# Editing a nanobody against a SpaA-like prealbumin fold protein

The target is a SpaA-like prealbumin fold domain-containing protein from Cytophagales, possibly a single domain of it: MSFANFSFTNTDRTDDQIFNTNLKLTVLDEMGNPVEGATIKLYENEEDYNASENHIKEVFKTDKRGRVTIKDLDAEKYFVNVEKGDLNNYMTGNIVGPLENAKLNKANIIIN

The starting nanobody is: EVQLVESGGGLVQAGGSLRLSCVASGITIDDGFMAWYRQPPGNERDWVATIVDDLTFYADSVKGRFTVSRDNAKNTLYLQMNSLEPEDTATYYCWDVEHEIWGQGTLVTVSS

The predicted pose of the binder on its target:
Amino acid sequence: MSFANFSFTNTDRTDDQIFNTNLKLTVLDEMGNPVEGATIKLYENEEDYNASENHIKEVFKTDKRGRVTIKDLDAEKYFVNVEKGDLNNYMTGNIVGPLENAKLNKANIIIN
Amino acid sequence: EVQLVESGGGLVQAGGSLRLSCVASGITIDDGFMAWYRQPPGNERDWVATIVDDLTFYADSVKGRFTVSRDNAKNTLYLQMNSLEPEDTATYYCWDVEHEIWGQGTLVTVSS
């Protein structure tokens, strides 16, 4: 059994930008290939995540680089469900954060 | 005019080490999905390792012996191969996952 690590880095912003907290997710398989069309649901707390209820915003899908940017986030951390076919992130990590305010935050999610 | 050029292959005795290089031109690899594959004589290409952002992924057969890394200043991908065995004999290719571009390969021969 292998566990994938989250990687969380911030990018700088210019002084003239509108201050939004955004999150770029990259979804990868166990070989590090981008996973296109993976579904992503965000939850603000563990109870909602475990119950699969009350995800915030829409259900997201990754592009052909396995990526999606989720804009205008308010919480410091999120529980994330990612699925594509039979692959999921249940055993590889489901928490993203803590997010830095007014920045583009980045995280990688492994599904297997 | 995008190219990936591998180098560093050669003949090495079992137990030895080699470092392969893959120089990219016409594209920047610093934020991309890069991988190493190998093709043993008479066989199909097998995945070896992938690097994405700060994450690295390895085939079971090479874990602990091979290390993939990237030097963004030189736009170069590396594969450090230690404890080589005859079964590692192959032509090694670098692969740009996003742009779907192969290098021409570099031959590694490991003698007993």

Numbering runs sequentially along each chain, not by an antibody scheme. All structures and binding effects here are computed, and none is measured.

The site comprises target strand residues L28, D29, R67, K106, N108 and I110, a loop from E30 to P34, and another loop carrying K64 and R65.

At the start, binder F57 lies against target L28, E30, M31, G32 and I110. Binder W47 touches target M31, while binder T50 hydrogen-bonds to that residue's backbone. Binder V52, L55 and V97 meet target L28, N108 and P34, respectively. Binder D31 and E98 form salt bridges with target R65, as binder D53 does with target R67.

## G to A at position 32, F to H at position 33

G to A at position 32 with F to H at position 33 is predicted to be favorable for binding. In CDR1, binder F33 rests against target T26, L28, P34, R65 and R67, whereas H33 hydrogen-bonds to the backbone of target G32. Binder position 32 has no stable contact either way. Target R67 switches partners from binder D53 to E98, and binder V52 leaves target L28. A directed hydrogen bond may suit this spot better than broad packing, though the edits are not separated. This candidate becomes the incumbent.

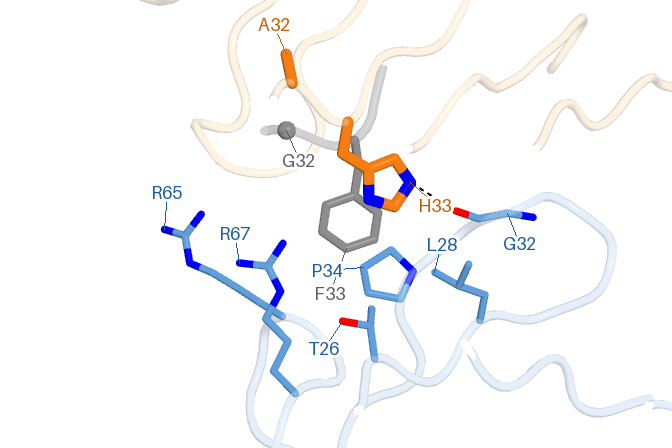
F to H at position 33 and G to A at position 32, with old side chains gray, new ones orange, and target T26, L28, G32, P34, R65 and R67 blue. Here and below, any dashes link polar atoms that lie close in one sampled model; only those that persist from model to model count as bonds in the text.

## M to L at position 34, H to T at position 99

The model says M to L at position 34 with H to T at position 99 strengthens the interface. Neither position, in CDR1 and CDR3 respectively, holds a target contact before or after, so contacts do not explain the gain. Both edits carry forward.

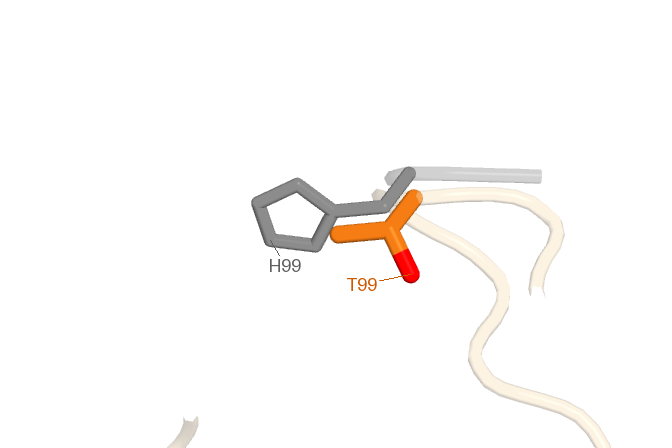
H to T at position 99, with no target residue near enough to draw.

## H to I at position 33, W to Q at position 95

H to I at position 33 with W to Q at position 95: a worse predicted binder. Isoleucine leans on target P34 but cannot make histidine's hydrogen bond, and new links from binder D31 to target R67 and K106 do not compensate. The lost bond is a plausible cause, although binder W95 could support CDR3 without touching the target. The incumbent stays.

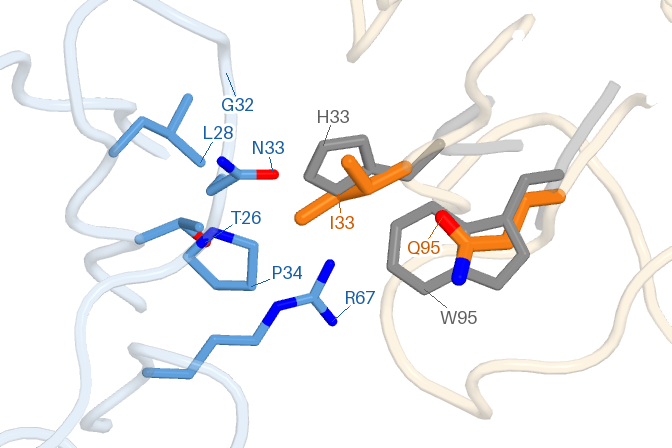
H to I at position 33 and W to Q at position 95, with target G32, P34 and R67 among the residues shown.

## V to F at position 97

V to F at position 97 is computed to favor binding. In CDR3, valine reaches only target P34, while phenylalanine covers both N33 and P34. The larger ring probably buries more of this target loop, and the edit is kept.

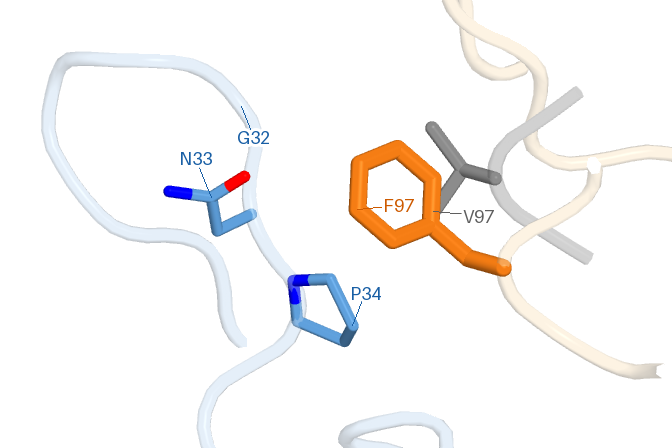
V to F at position 97, beside target G32, N33 and P34.

## D to S at position 31, T to S at position 50

The model says D to S at position 31 with T to S at position 50 greatly weakens the interface. In CDR1, binder D31 now pairs with target K106, and serine forfeits that salt bridge. In CDR2, binder S50 keeps the hydrogen bond to target M31 but, lacking threonine's methyl, loses the packing against target G32. Either loss could matter, and both edits are dropped.

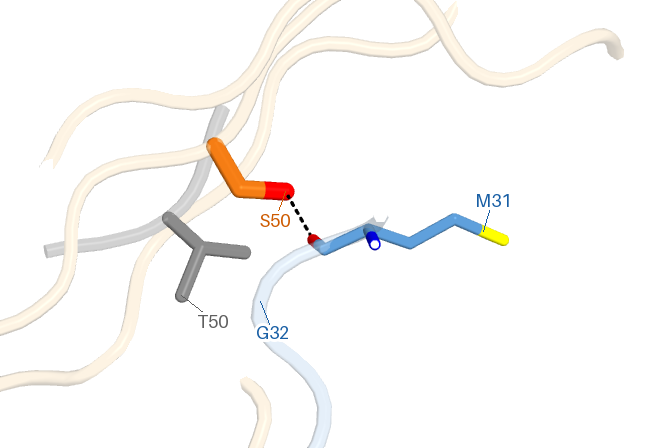
T to S at position 50, beside target M31 and G32.

## H to K at position 33, D to E at position 53

H to K at position 33 with D to E at position 53: a far worse binder in the prediction. In the incumbent, H33 engages target G32 and P34, and D53 in CDR2 hydrogen-bonds to target N108. Longer side chains may overshoot these partners, but the candidate has no reliable placement to inspect. It is set aside.

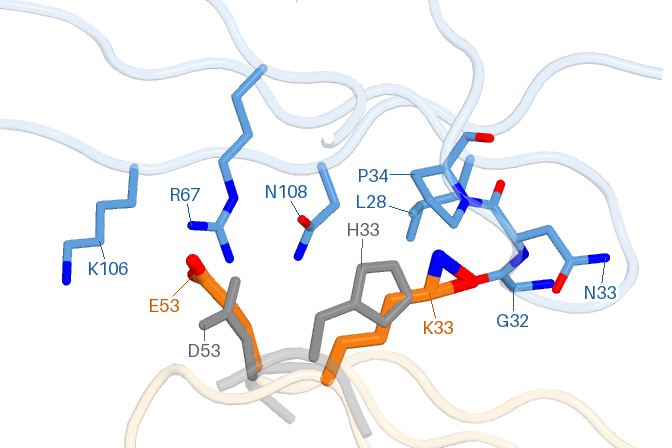
H to K at position 33 and D to E at position 53, with target residues including G32, P34, K106 and N108.

## E to D at position 98

E to D at position 98 is expected to be favorable for binding. This CDR3 residue keeps its salt bridge to target R67 and trades packing against target R65 for a backbone hydrogen bond. Binder D53 also gains a salt bridge to target K106. The shorter acid seems to fit this basic patch better, and it joins the incumbent.

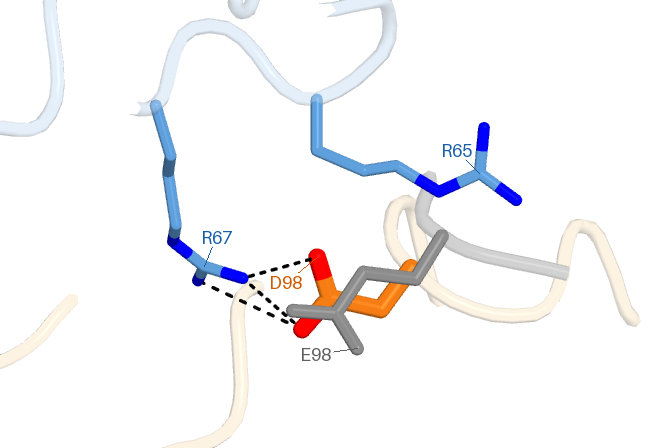
E to D at position 98, beside target R65 and R67.

## V to W at position 52, E to D at position 100

In the model, V to W at position 52 with E to D at position 100 sharply weakens the interface. Binder V52 in CDR2 is by now back against target L28, and binder E100 in CDR3 pairs with target K64. With no dependable pose for the candidate, a crowded tryptophan and an acid that falls short are both possible causes. Neither edit is kept.

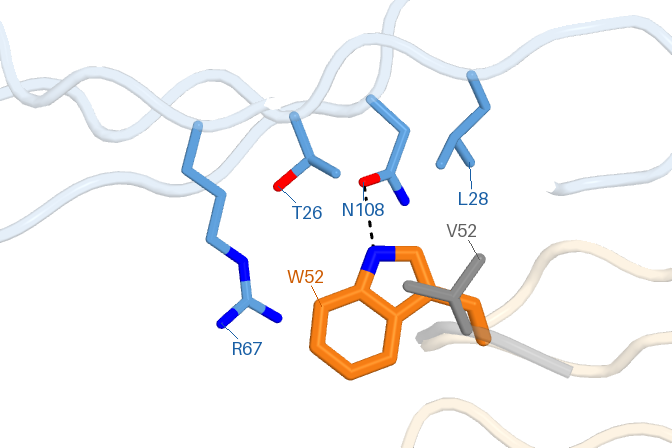
V to W at position 52, with target T26, L28, R67 and N108.

## H to N at position 33

H to N at position 33: a much worse predicted binder. Histidine both hydrogen-bonds to target G32 and rests on target P34, and with asparagine the model cannot settle on a pose. Since asparagine can also donate a hydrogen bond, the ring's shape and reach probably matter too. H33 stays.

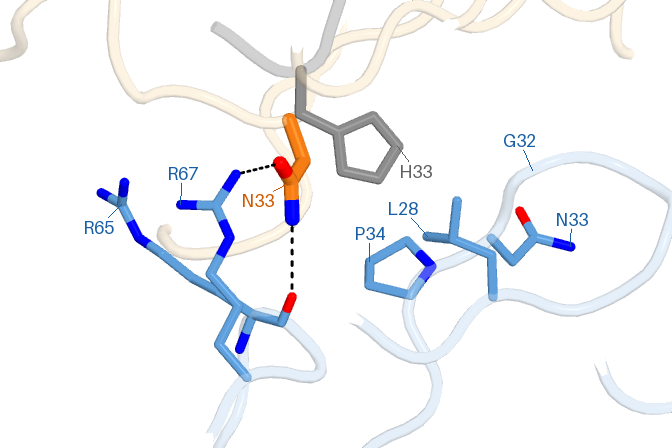
H to N at position 33, with target residues including G32, N33 and P34.

## L to S at position 55, D to K at position 98

L to S at position 55 with D to K at position 98 is predicted to be unfavorable for binding. In CDR2, leucine's packing against target N108 and I110 gives way to a hydrogen bond to N108. Binder K98 loses the salt bridge to target R67 and brings a like charge against target R65. Binder D53 loses both its partners, although binder D31 and V52 gain links to target R67 and N108. Repulsion and lost packing may both contribute, and the incumbent stands.

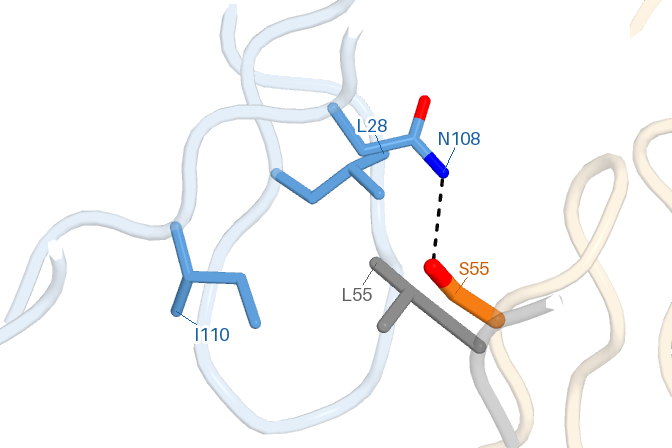
L to S at position 55, beside target L28, N108 and I110.

## F to D at position 97, D to E at position 98

The model says F to D at position 97 with D to E at position 98 severely weakens the interface. No trustworthy pose emerges. An earlier incumbent docks with F97 and E98, so suspicion falls on binder D97, a small acid replacing the ring that covers target N33 and P34. The candidate is dropped.

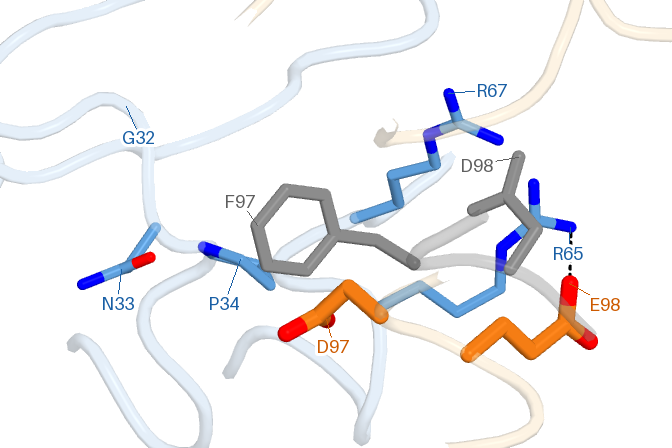
F to D at position 97 and D to E at position 98, with target G32, N33, P34, R65 and R67.

## T to S at position 28

T to S at position 28: essentially no change in predicted binding. Neither side chain at this CDR1 position holds on to the target. Binder L55 slips off target I110 at little apparent cost, and the incumbent keeps its threonine.

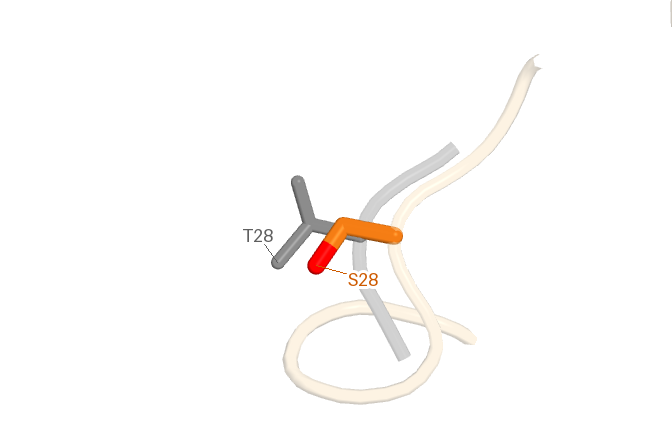
T to S at position 28, with no target residue close enough to show.

## V to A at position 52

V to A at position 52 is computed to be strongly unfavorable for binding. Valine sits against target L28, whereas alanine only grazes target L28 and N108, and binder D53 loses its salt bridge to target K106. Valine likely both fills space and steadies its neighbor, and it stays.

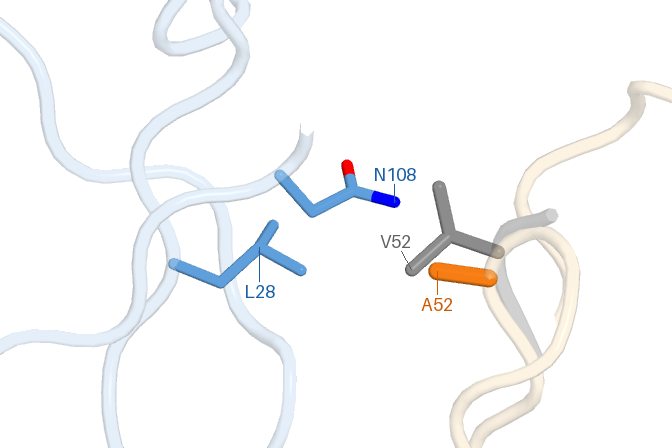
V to A at position 52, beside target L28 and N108.

## T to W at position 50

The model says T to W at position 50 greatly weakens the interface. Threonine fits against the target backbone at M31 and G32, where there is probably no room for an indole. The candidate cannot be placed with confidence and is discarded.

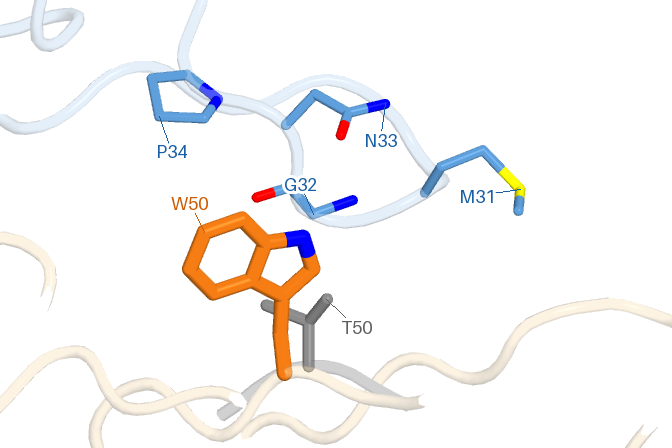
T to W at position 50, with target M31, G32, N33 and P34.

## F to E at position 57, D to E at position 98

F to E at position 57 with D to E at position 98: a far worse modelled binder. The pose is uncertain, but binder E98 is compatible with docking in earlier incumbents, which points to position 57 in CDR2. Glutamate there would replace a ring spanning target L28, M31 and I110 with a negative charge near target E30. Neither edit carries forward.

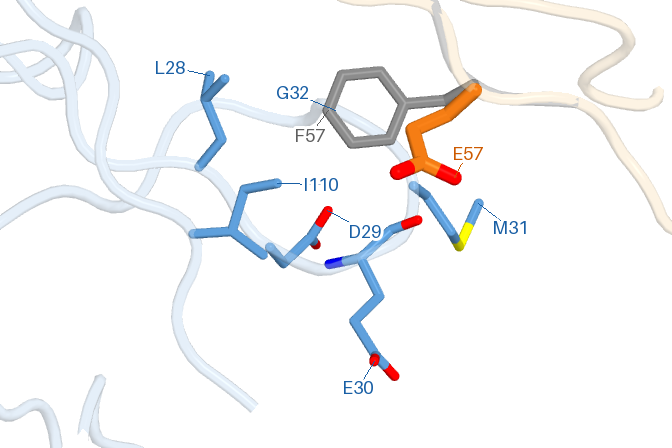
F to E at position 57, laid onto the incumbent's pose, with target L28, D29, E30, M31, G32 and I110.

## T to I at position 56

T to I at position 56 is predicted to be roughly neutral for binding. Although it lies between two contacting CDR2 residues, neither side chain engages the target persistently. The incumbent is unchanged.

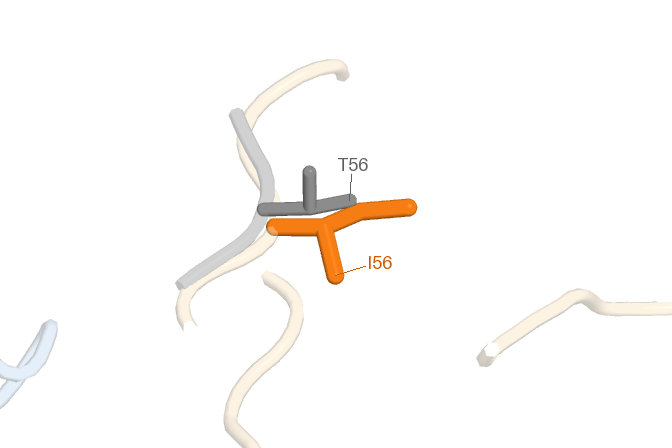
T to I at position 56, with no target residue within drawing range.

## The resulting design

The best design carries A32, H33, L34, F97, D98 and T99. It is predicted to bind far better than the start, with a confidently modelled interface.

Its sequence is: EVQLVESGGGLVQAGGSLRLSCVASGITIDDAHLAWYRQPPGNERDWVATIVDDLTFYADSVKGRFTVSRDNAKNTLYLQMNSLEPEDTATYYCWDFDTEIWGQGTLVTVSS

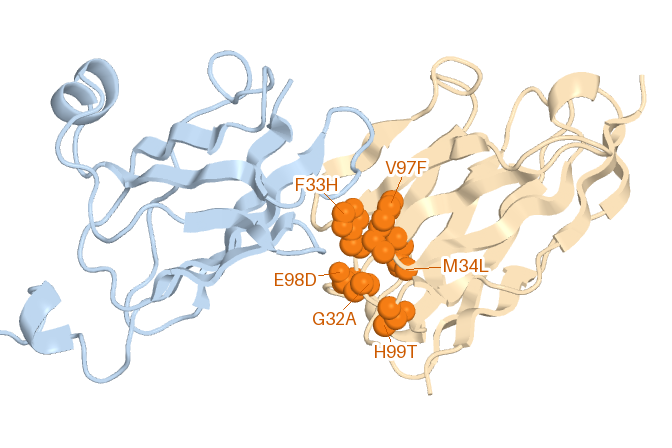
The whole final complex, with the target pale blue, the binder pale orange, and side chains that differ from the start as orange spheres.

## What this target wants

The predictions favor a close fit around the target's E30 to P34 loop. On the binder, that means histidine at 33 and threonine at 50 for backbone hydrogen bonds, with aromatic rings at 57 and 97 and the untested W47 alongside. Valine at 52 and leucine at 55 extend the hydrophobic cover over target L28 and I110.

They also favor acids facing the target's basic residues: binder D53 with target K106, binder D98 with target R67, and binder E100 with target K64. Only position 98 is tested alone, and there aspartate beats glutamate.

The clearest things to avoid are asparagine at 33, tryptophan at 50 and alanine at 52. Paired edits also argue against acids at 57 or 97 and, less firmly, a positive charge at 98. Binder positions 28 and 56 tolerate the edits tried, with no predicted gain.